User: How can a nanobody grip a site that combines a strand's backbone, greasy side chains and charged groups? The target is an acetyltransferase from Halobacteriovorax marinus.

Target sequence: MDLKISKSFNQNAIATLYKNKHDLKLAFPSAKYPVDMKDWHDWIEKTESENFSLLWENKDGFISHLAIKSFREKPGIVYLCFFIIDEKYRGKGLSSKILDDAYRFVREELSKSELWLVVDPKNKKAFNIYLNEGFKVIDEREAGLRMMKQL

Starting nanobody: QVQLVESGGGSVQAGGSLRLSCAASGSLRDFLLVGWFRQAPGKEREGVAALLTLNGATYYADSVKGRFTVSLDNAKNTVYLQMNSLKPEDTALYYCAASTTYTGYRLREEEVAYWGQGTQVTVSA

Predicted complex (target, then binder):
Amino acid sequence: MDLKISKSFNQNAIATLYKNKHDLKLAFPSAKYPVDMKDWHDWIEKTESENFSLLWENKDGFISHLAIKSFREKPGIVYLCFFIIDEKYRGKGLSSKILDDAYRFVREELSKSELWLVVDPKNKKAFNIYLNEGFKVIDEREAGLRMMKQL
Amino acid sequence: QVQLVESGGGSVQAGGSLRLSCAASGSLRDFLLVGWFRQAPGKEREGVAALLTLNGATYYADSVKGRFTVSLDNAKNTVYLQMNSLKPEDTALYYCAASTTYTGYRLREEEVAYWGQGTQVTVSA
């Protein structure tokens, strides 16, 4: 599988990966279902951060996607957002490899050392994945548990 | 929209040097990869060199490695290609290119968002 990094979201990838309403609600609660690219475009073009789309694909289609948000005014703080693996690739142990690629991008290409995220505590699968990856709970926000990993 | 304008092309004897410039009308910080392609007569256009704007990492085609250097001047919004030890097979139309997407550090033609018009480089034996 190949990683493609972009300053914009691939419309076909987002629509394909988020065909399930529950998955979209967990990743991007305020976004419309079915996928409305205005929500995604508005998110990635916010000026307080430099934002990146990370897309994993192979010859058969889209495997996984996540976004990276690097705040301009808070150096060293980077958020992982919108992490999803396509349904047919779930339960195959791919999350660790995908996240390792994201850690490498943040550490080596953005030169940042802390990776943050917010996870809905009801999303037990994602929470356990992040714990096993070495993320630690920092606090609880209205949107969910805030976790951090030192890279 | 960003315009890319190349300059610095011309004729040179084998073993000589040329420096190509590519001035951008918009900020090159809005791109992830910037670099150069070339097309020799009767051949397909090929990637020559690329630079990742995020950290300055570079890619070179094997045929030019060690002879060509790509660089970026953010203050001038300009990409350069320093070409040393030129050979007749380097004769081509050289294009500046910029992309908002990358897979590895190689600039891929299908991912290029903006092309320059090209500048001719001719290397005499």

Advisor: It has to cover the nonpolar surface while giving partners to the polar groups it buries. The site includes the target's strand residues L3 to S6 and F52, loop residue K7, and helical residues F105, E108, E109 and L110. Numbering is sequential along each chain, without an antibody scheme. All structures and binding changes here are computed, and none is confirmed by measurement. Each variant is compared with the template, the best design so far.

User: What does L to V at position 54, in CDR2, do?

Advisor: The predicted effect is strongly negative. The binder's L54 rests against the target's F52, F105 and L110, whereas the valine variant has no reliable placement. The shorter side chain probably cannot fill this hydrophobic patch.

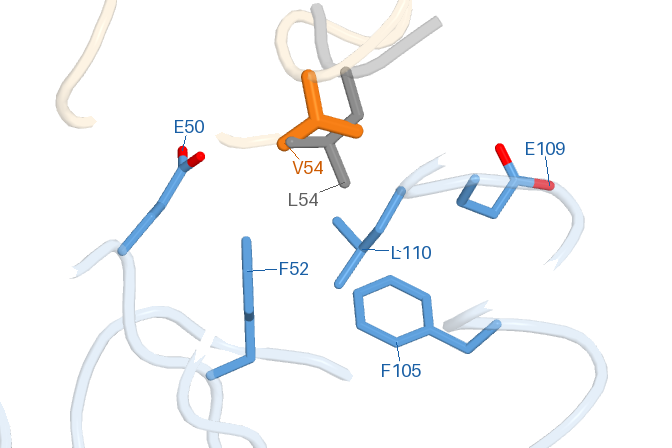
L to V at 54 near target F52, F105 and L110, with the old side chain gray, the new one orange and target residues blue. Only one of the repeated predictions is pictured each time, with dashes for its possible hydrogen bonds; the text follows the consensus of the predictions, so the two can differ.

User: And T to L at position 103, in CDR3?

Advisor: It comes out far behind in the prediction. Threonine only grazes the target's D2, L3 and K4, and with leucine the binding mode becomes uncertain. A larger, nonpolar group may fit poorly beside this strand.

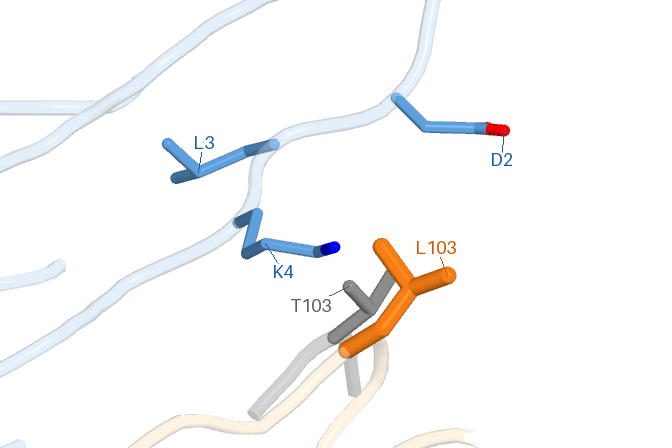
T to L at 103 beside target D2, L3 and K4.

User: What about T to S at position 103?

Advisor: This is expected to help, and the variant becomes the template. Serine still brushes the target's L3 and K4, though no longer D2. No new bond explains the gain, but together with leucine it suggests that a small polar residue suits this spot.

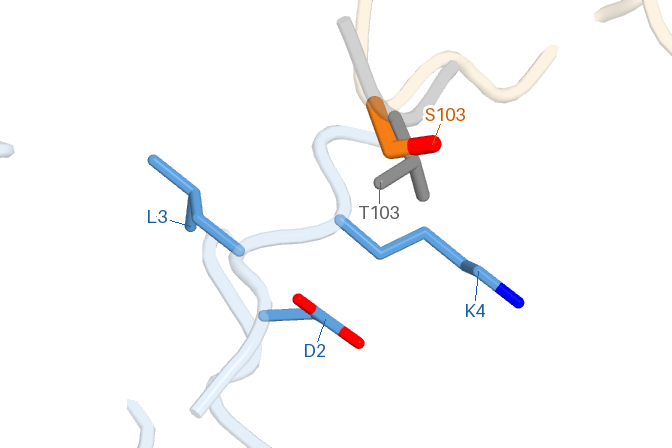
T to S at 103 beside target D2, L3 and K4.

User: How does N to Y at position 55, in CDR2, fare?

Advisor: The modelled interface deteriorates sharply. Asparagine hydrogen-bonds to the backbone of target E108 and lies against E109, while the tyrosine variant cannot be placed with confidence. Its ring is probably too bulky to reproduce that close polar contact.

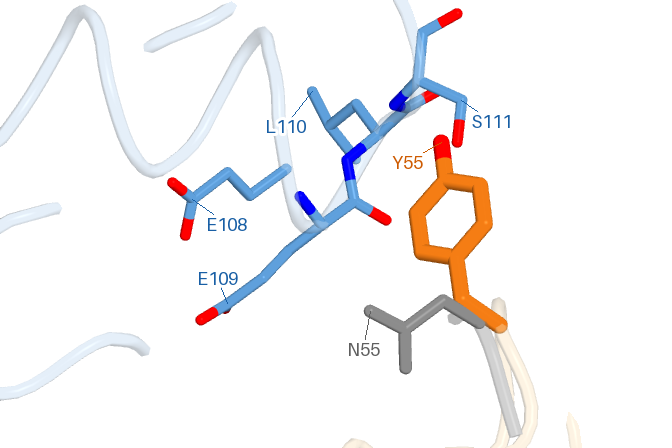
N to Y at 55, laid onto the earlier design's pose, near target E108, E109 and L110.

User: And L to Q at position 54?

Advisor: It is expected to hurt badly. Leucine's contacts with target F52, F105 and L110 give way to an uncertain pose. Glutamine has length but is polar, and valine is nonpolar but short, so the patch seems to need both reach and hydrophobicity.

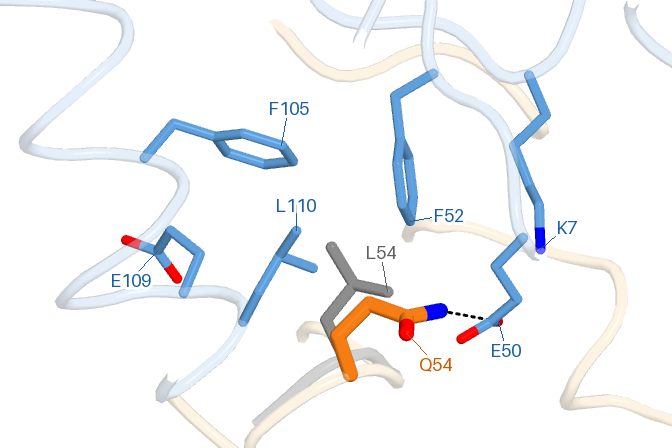
L to Q at 54 near target F52, F105 and L110.

User: What happens with L to T at position 32, in CDR1?

Advisor: The prediction puts it far behind. Leucine nestles against the target's I5, S6, K7 and F52, and no dependable complex emerges with threonine. A smaller, more polar side chain likely covers that surface poorly.

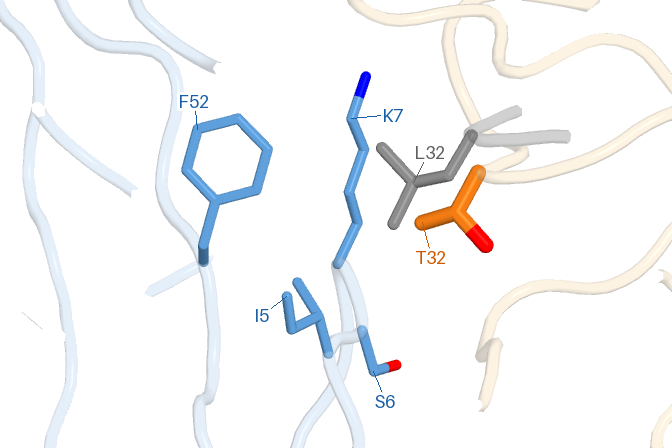
L to T at 32 near target I5, S6, K7 and F52.

User: And Y to W at position 102, in CDR3?

Advisor: The predicted effect is negative, by a wide margin. Tyrosine pairs backbone to backbone with target I5, leans on I5 and E109, and hydrogen-bonds to E109. The tryptophan variant has no trustworthy pose, perhaps because its ring is larger and lacks the hydroxyl.

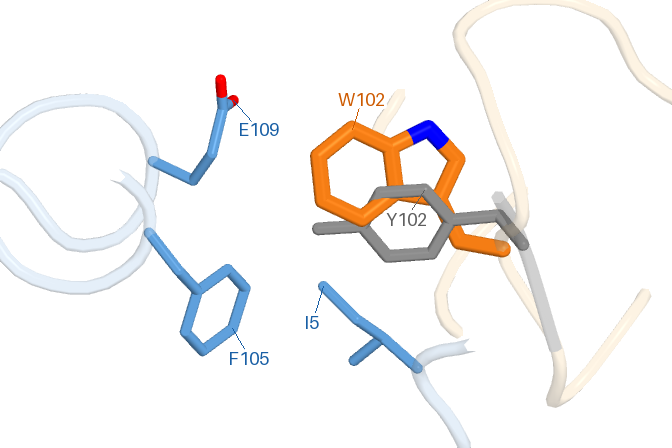
Y to W at 102 near target I5, F105 and E109.

User: What about R to E at position 108, in CDR3?

Advisor: It comes out ahead in the prediction and is carried into the template. Neither side chain keeps steady contact with the target, so contacts do not explain the gain. The charge reversal might act through loop shape or longer-range electrostatics.

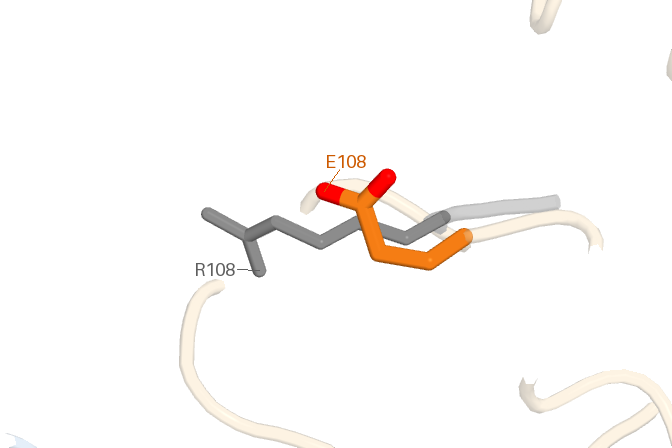
R to E at 108, with no target residue close enough to draw.

User: And T to R at position 100, in CDR3?

Advisor: The modelled interface deteriorates. Arginine keeps threonine's backbone hydrogen bonds to target S6 and K7, and adds further contact with K7, a hydrogen bond to S8 and a salt bridge to E45. These additions do not account for the result, though immobilizing and desolvating arginine may cost more than they return.

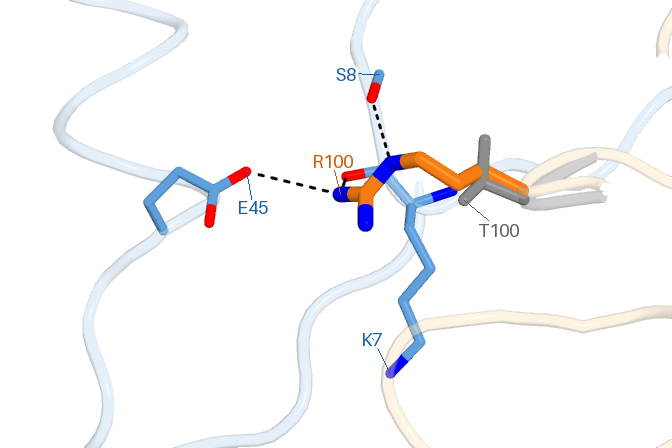
T to R at 100 near target K7, S8 and E45.

User: What does T to V at position 101, also in CDR3, do?

Advisor: It is expected to hurt considerably. Threonine touches target K4 and S6 and hydrogen-bonds to S6, while valine retains only the K4 contact. The binder's Y102 also loses its hold on target E109, although binder N55 gains a hydrogen bond there. Since valine has nearly threonine's shape, the hydroxyl probably helps position the loop.

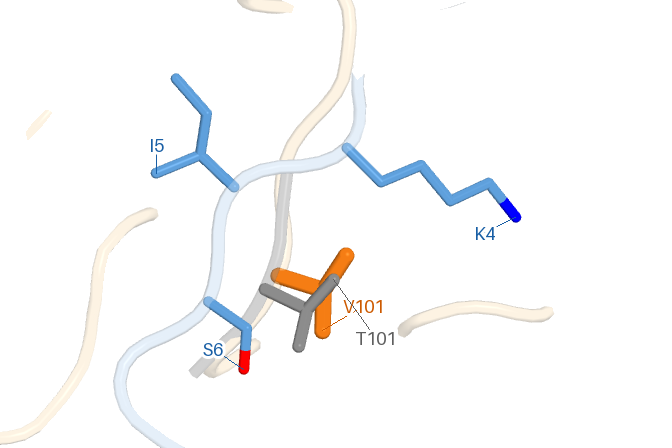
T to V at 101 beside target K4, I5 and S6.

User: And G to T at position 104, in CDR3?

Advisor: The modelled interface improves, so this substitution joins the template. Neither residue steadily touches the target, but the neighbors shift. Binder T101 gives up its K4 contact and S6 hydrogen bond and bonds to the backbone of target I5, while binder S103 gains a bond to the backbone of target L3. Replacing flexible glycine may settle the loop along the strand.

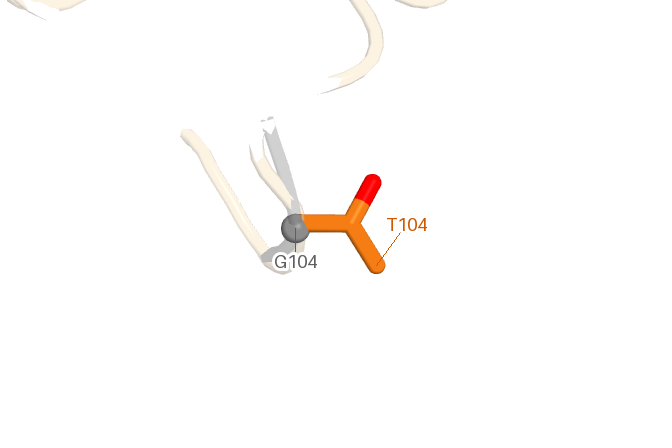
G to T at 104, with no target residue near enough to show.

User: How about Y to R at position 105, in CDR3?

Advisor: The predicted effect is negative. Tyrosine lies against target E109 and hydrogen-bonds to it, whereas arginine forms a salt bridge. Meanwhile, binder L52 and N55 lose contact with E109, and N55 loses its bond to the backbone of target E108. The charge pair apparently cannot replace the ring's support for this cluster.

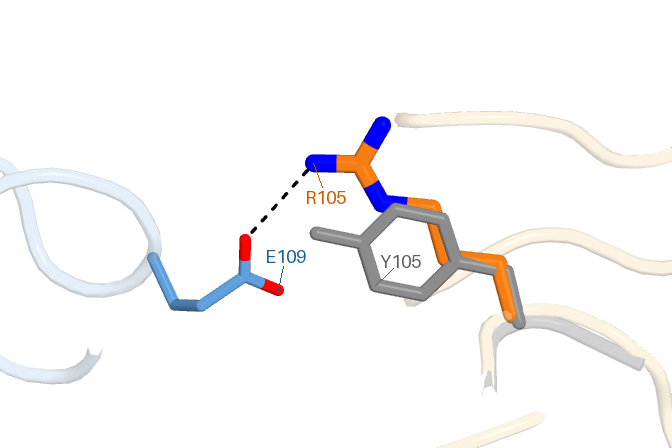
Y to R at 105 beside target E109.

User: And D to N at position 30, in CDR1?

Advisor: The prediction is essentially unchanged, and the template keeps aspartate. Both residues only skim target K7, so the negative charge seems to contribute little.

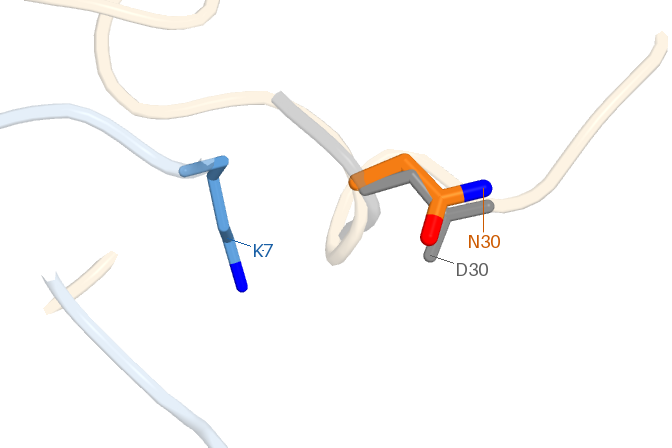
D to N at 30 beside target K7.

User: What about Y to A at position 105?

Advisor: This variant comes out behind in the prediction. Alanine loses tyrosine's hydrogen bond and packing with target E109, and binder L52 again loses contact with that glutamate. As with arginine, removing the ring seems to loosen its surroundings.

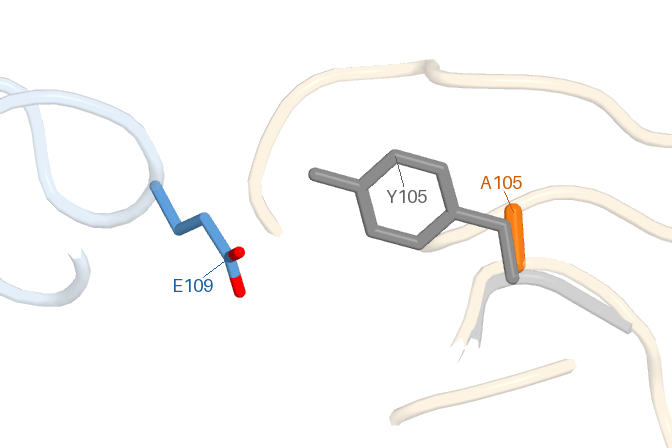
Y to A at 105 beside target E109.

User: And T to Y at position 101?

Advisor: The modelled interface deteriorates severely. Tyrosine touches target K4 and S6 but lacks threonine's bond to the I5 backbone. Binder L32 also parts from target F52, and binder E111 loses its salt bridge to K4. Taken with valine, this suggests the position needs a hydroxyl on a short side chain.

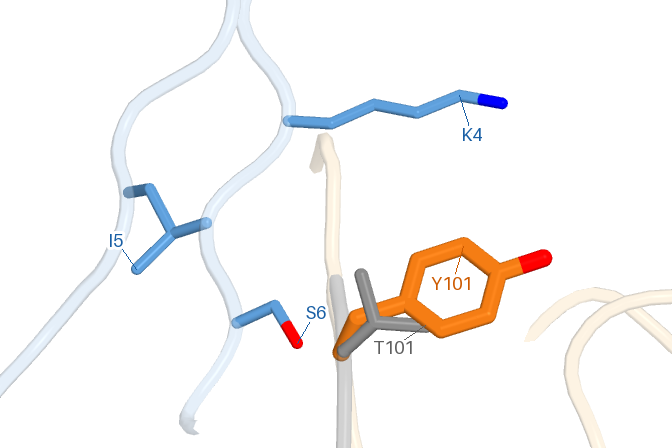
T to Y at 101 beside target K4, I5 and S6.

User: What does L to E at position 32 do?

Advisor: The predicted effect is heavily negative. Leucine's fit against target I5, S6, K7 and F52 is replaced by an unresolved binding mode. Despite the nearby lysine, glutamate, like threonine, probably makes a poor cover for this largely nonpolar spot.

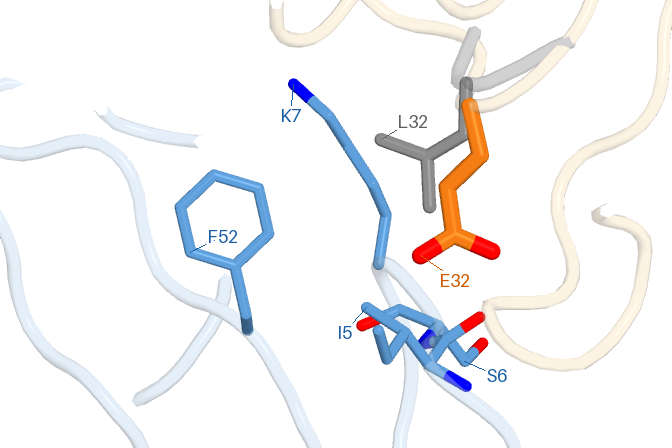
L to E at 32, laid onto the earlier design's pose, near target I5, S6, K7 and F52.

User: Which design is best overall, and what does this target want?

Advisor: The best combines T to S at position 103, G to T at position 104 and R to E at position 108. It comes out far ahead of the start in the prediction, with a confidently modelled interface.

Final nanobody: QVQLVESGGGSVQAGGSLRLSCAASGSLRDFLLVGWFRQAPGKEREGVAALLTLNGATYYADSVKGRFTVSLDNAKNTVYLQMNSLKPEDTALYYCAASTTYSTYRLEEEEVAYWGQGTQVTVSA

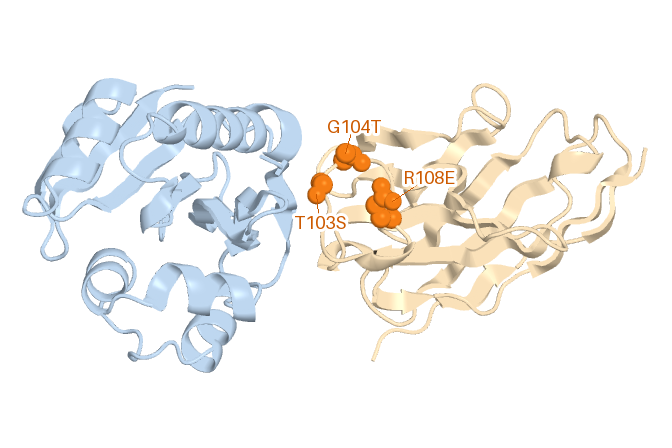
The whole final complex, with the target pale blue, the binder pale orange and side chains that differ from the start as orange spheres.

The predictions favor leucine at binder positions 32 and 54, covering the hydrophobic surface around target F52. They favor CDR3 running along the target's strand from L3 to K7, with threonine at 100, small hydroxyl-bearing residues at 101 and 103, and tyrosine at 102. Around target E108 and E109, they prefer the binder's compact N55 and the rings of Y102 and Y105. Binder E111 pairs with target K4 and R29 with E50, though neither position is varied. Away from direct contact, threonine at 104 and glutamate at 108 are preferred.

The predictions argue against shortening the two leucines or making them polar, adding bulk at 55 or from 100 to 103, removing the hydroxyl at 101, and giving up the ring at 105, even for a salt bridge.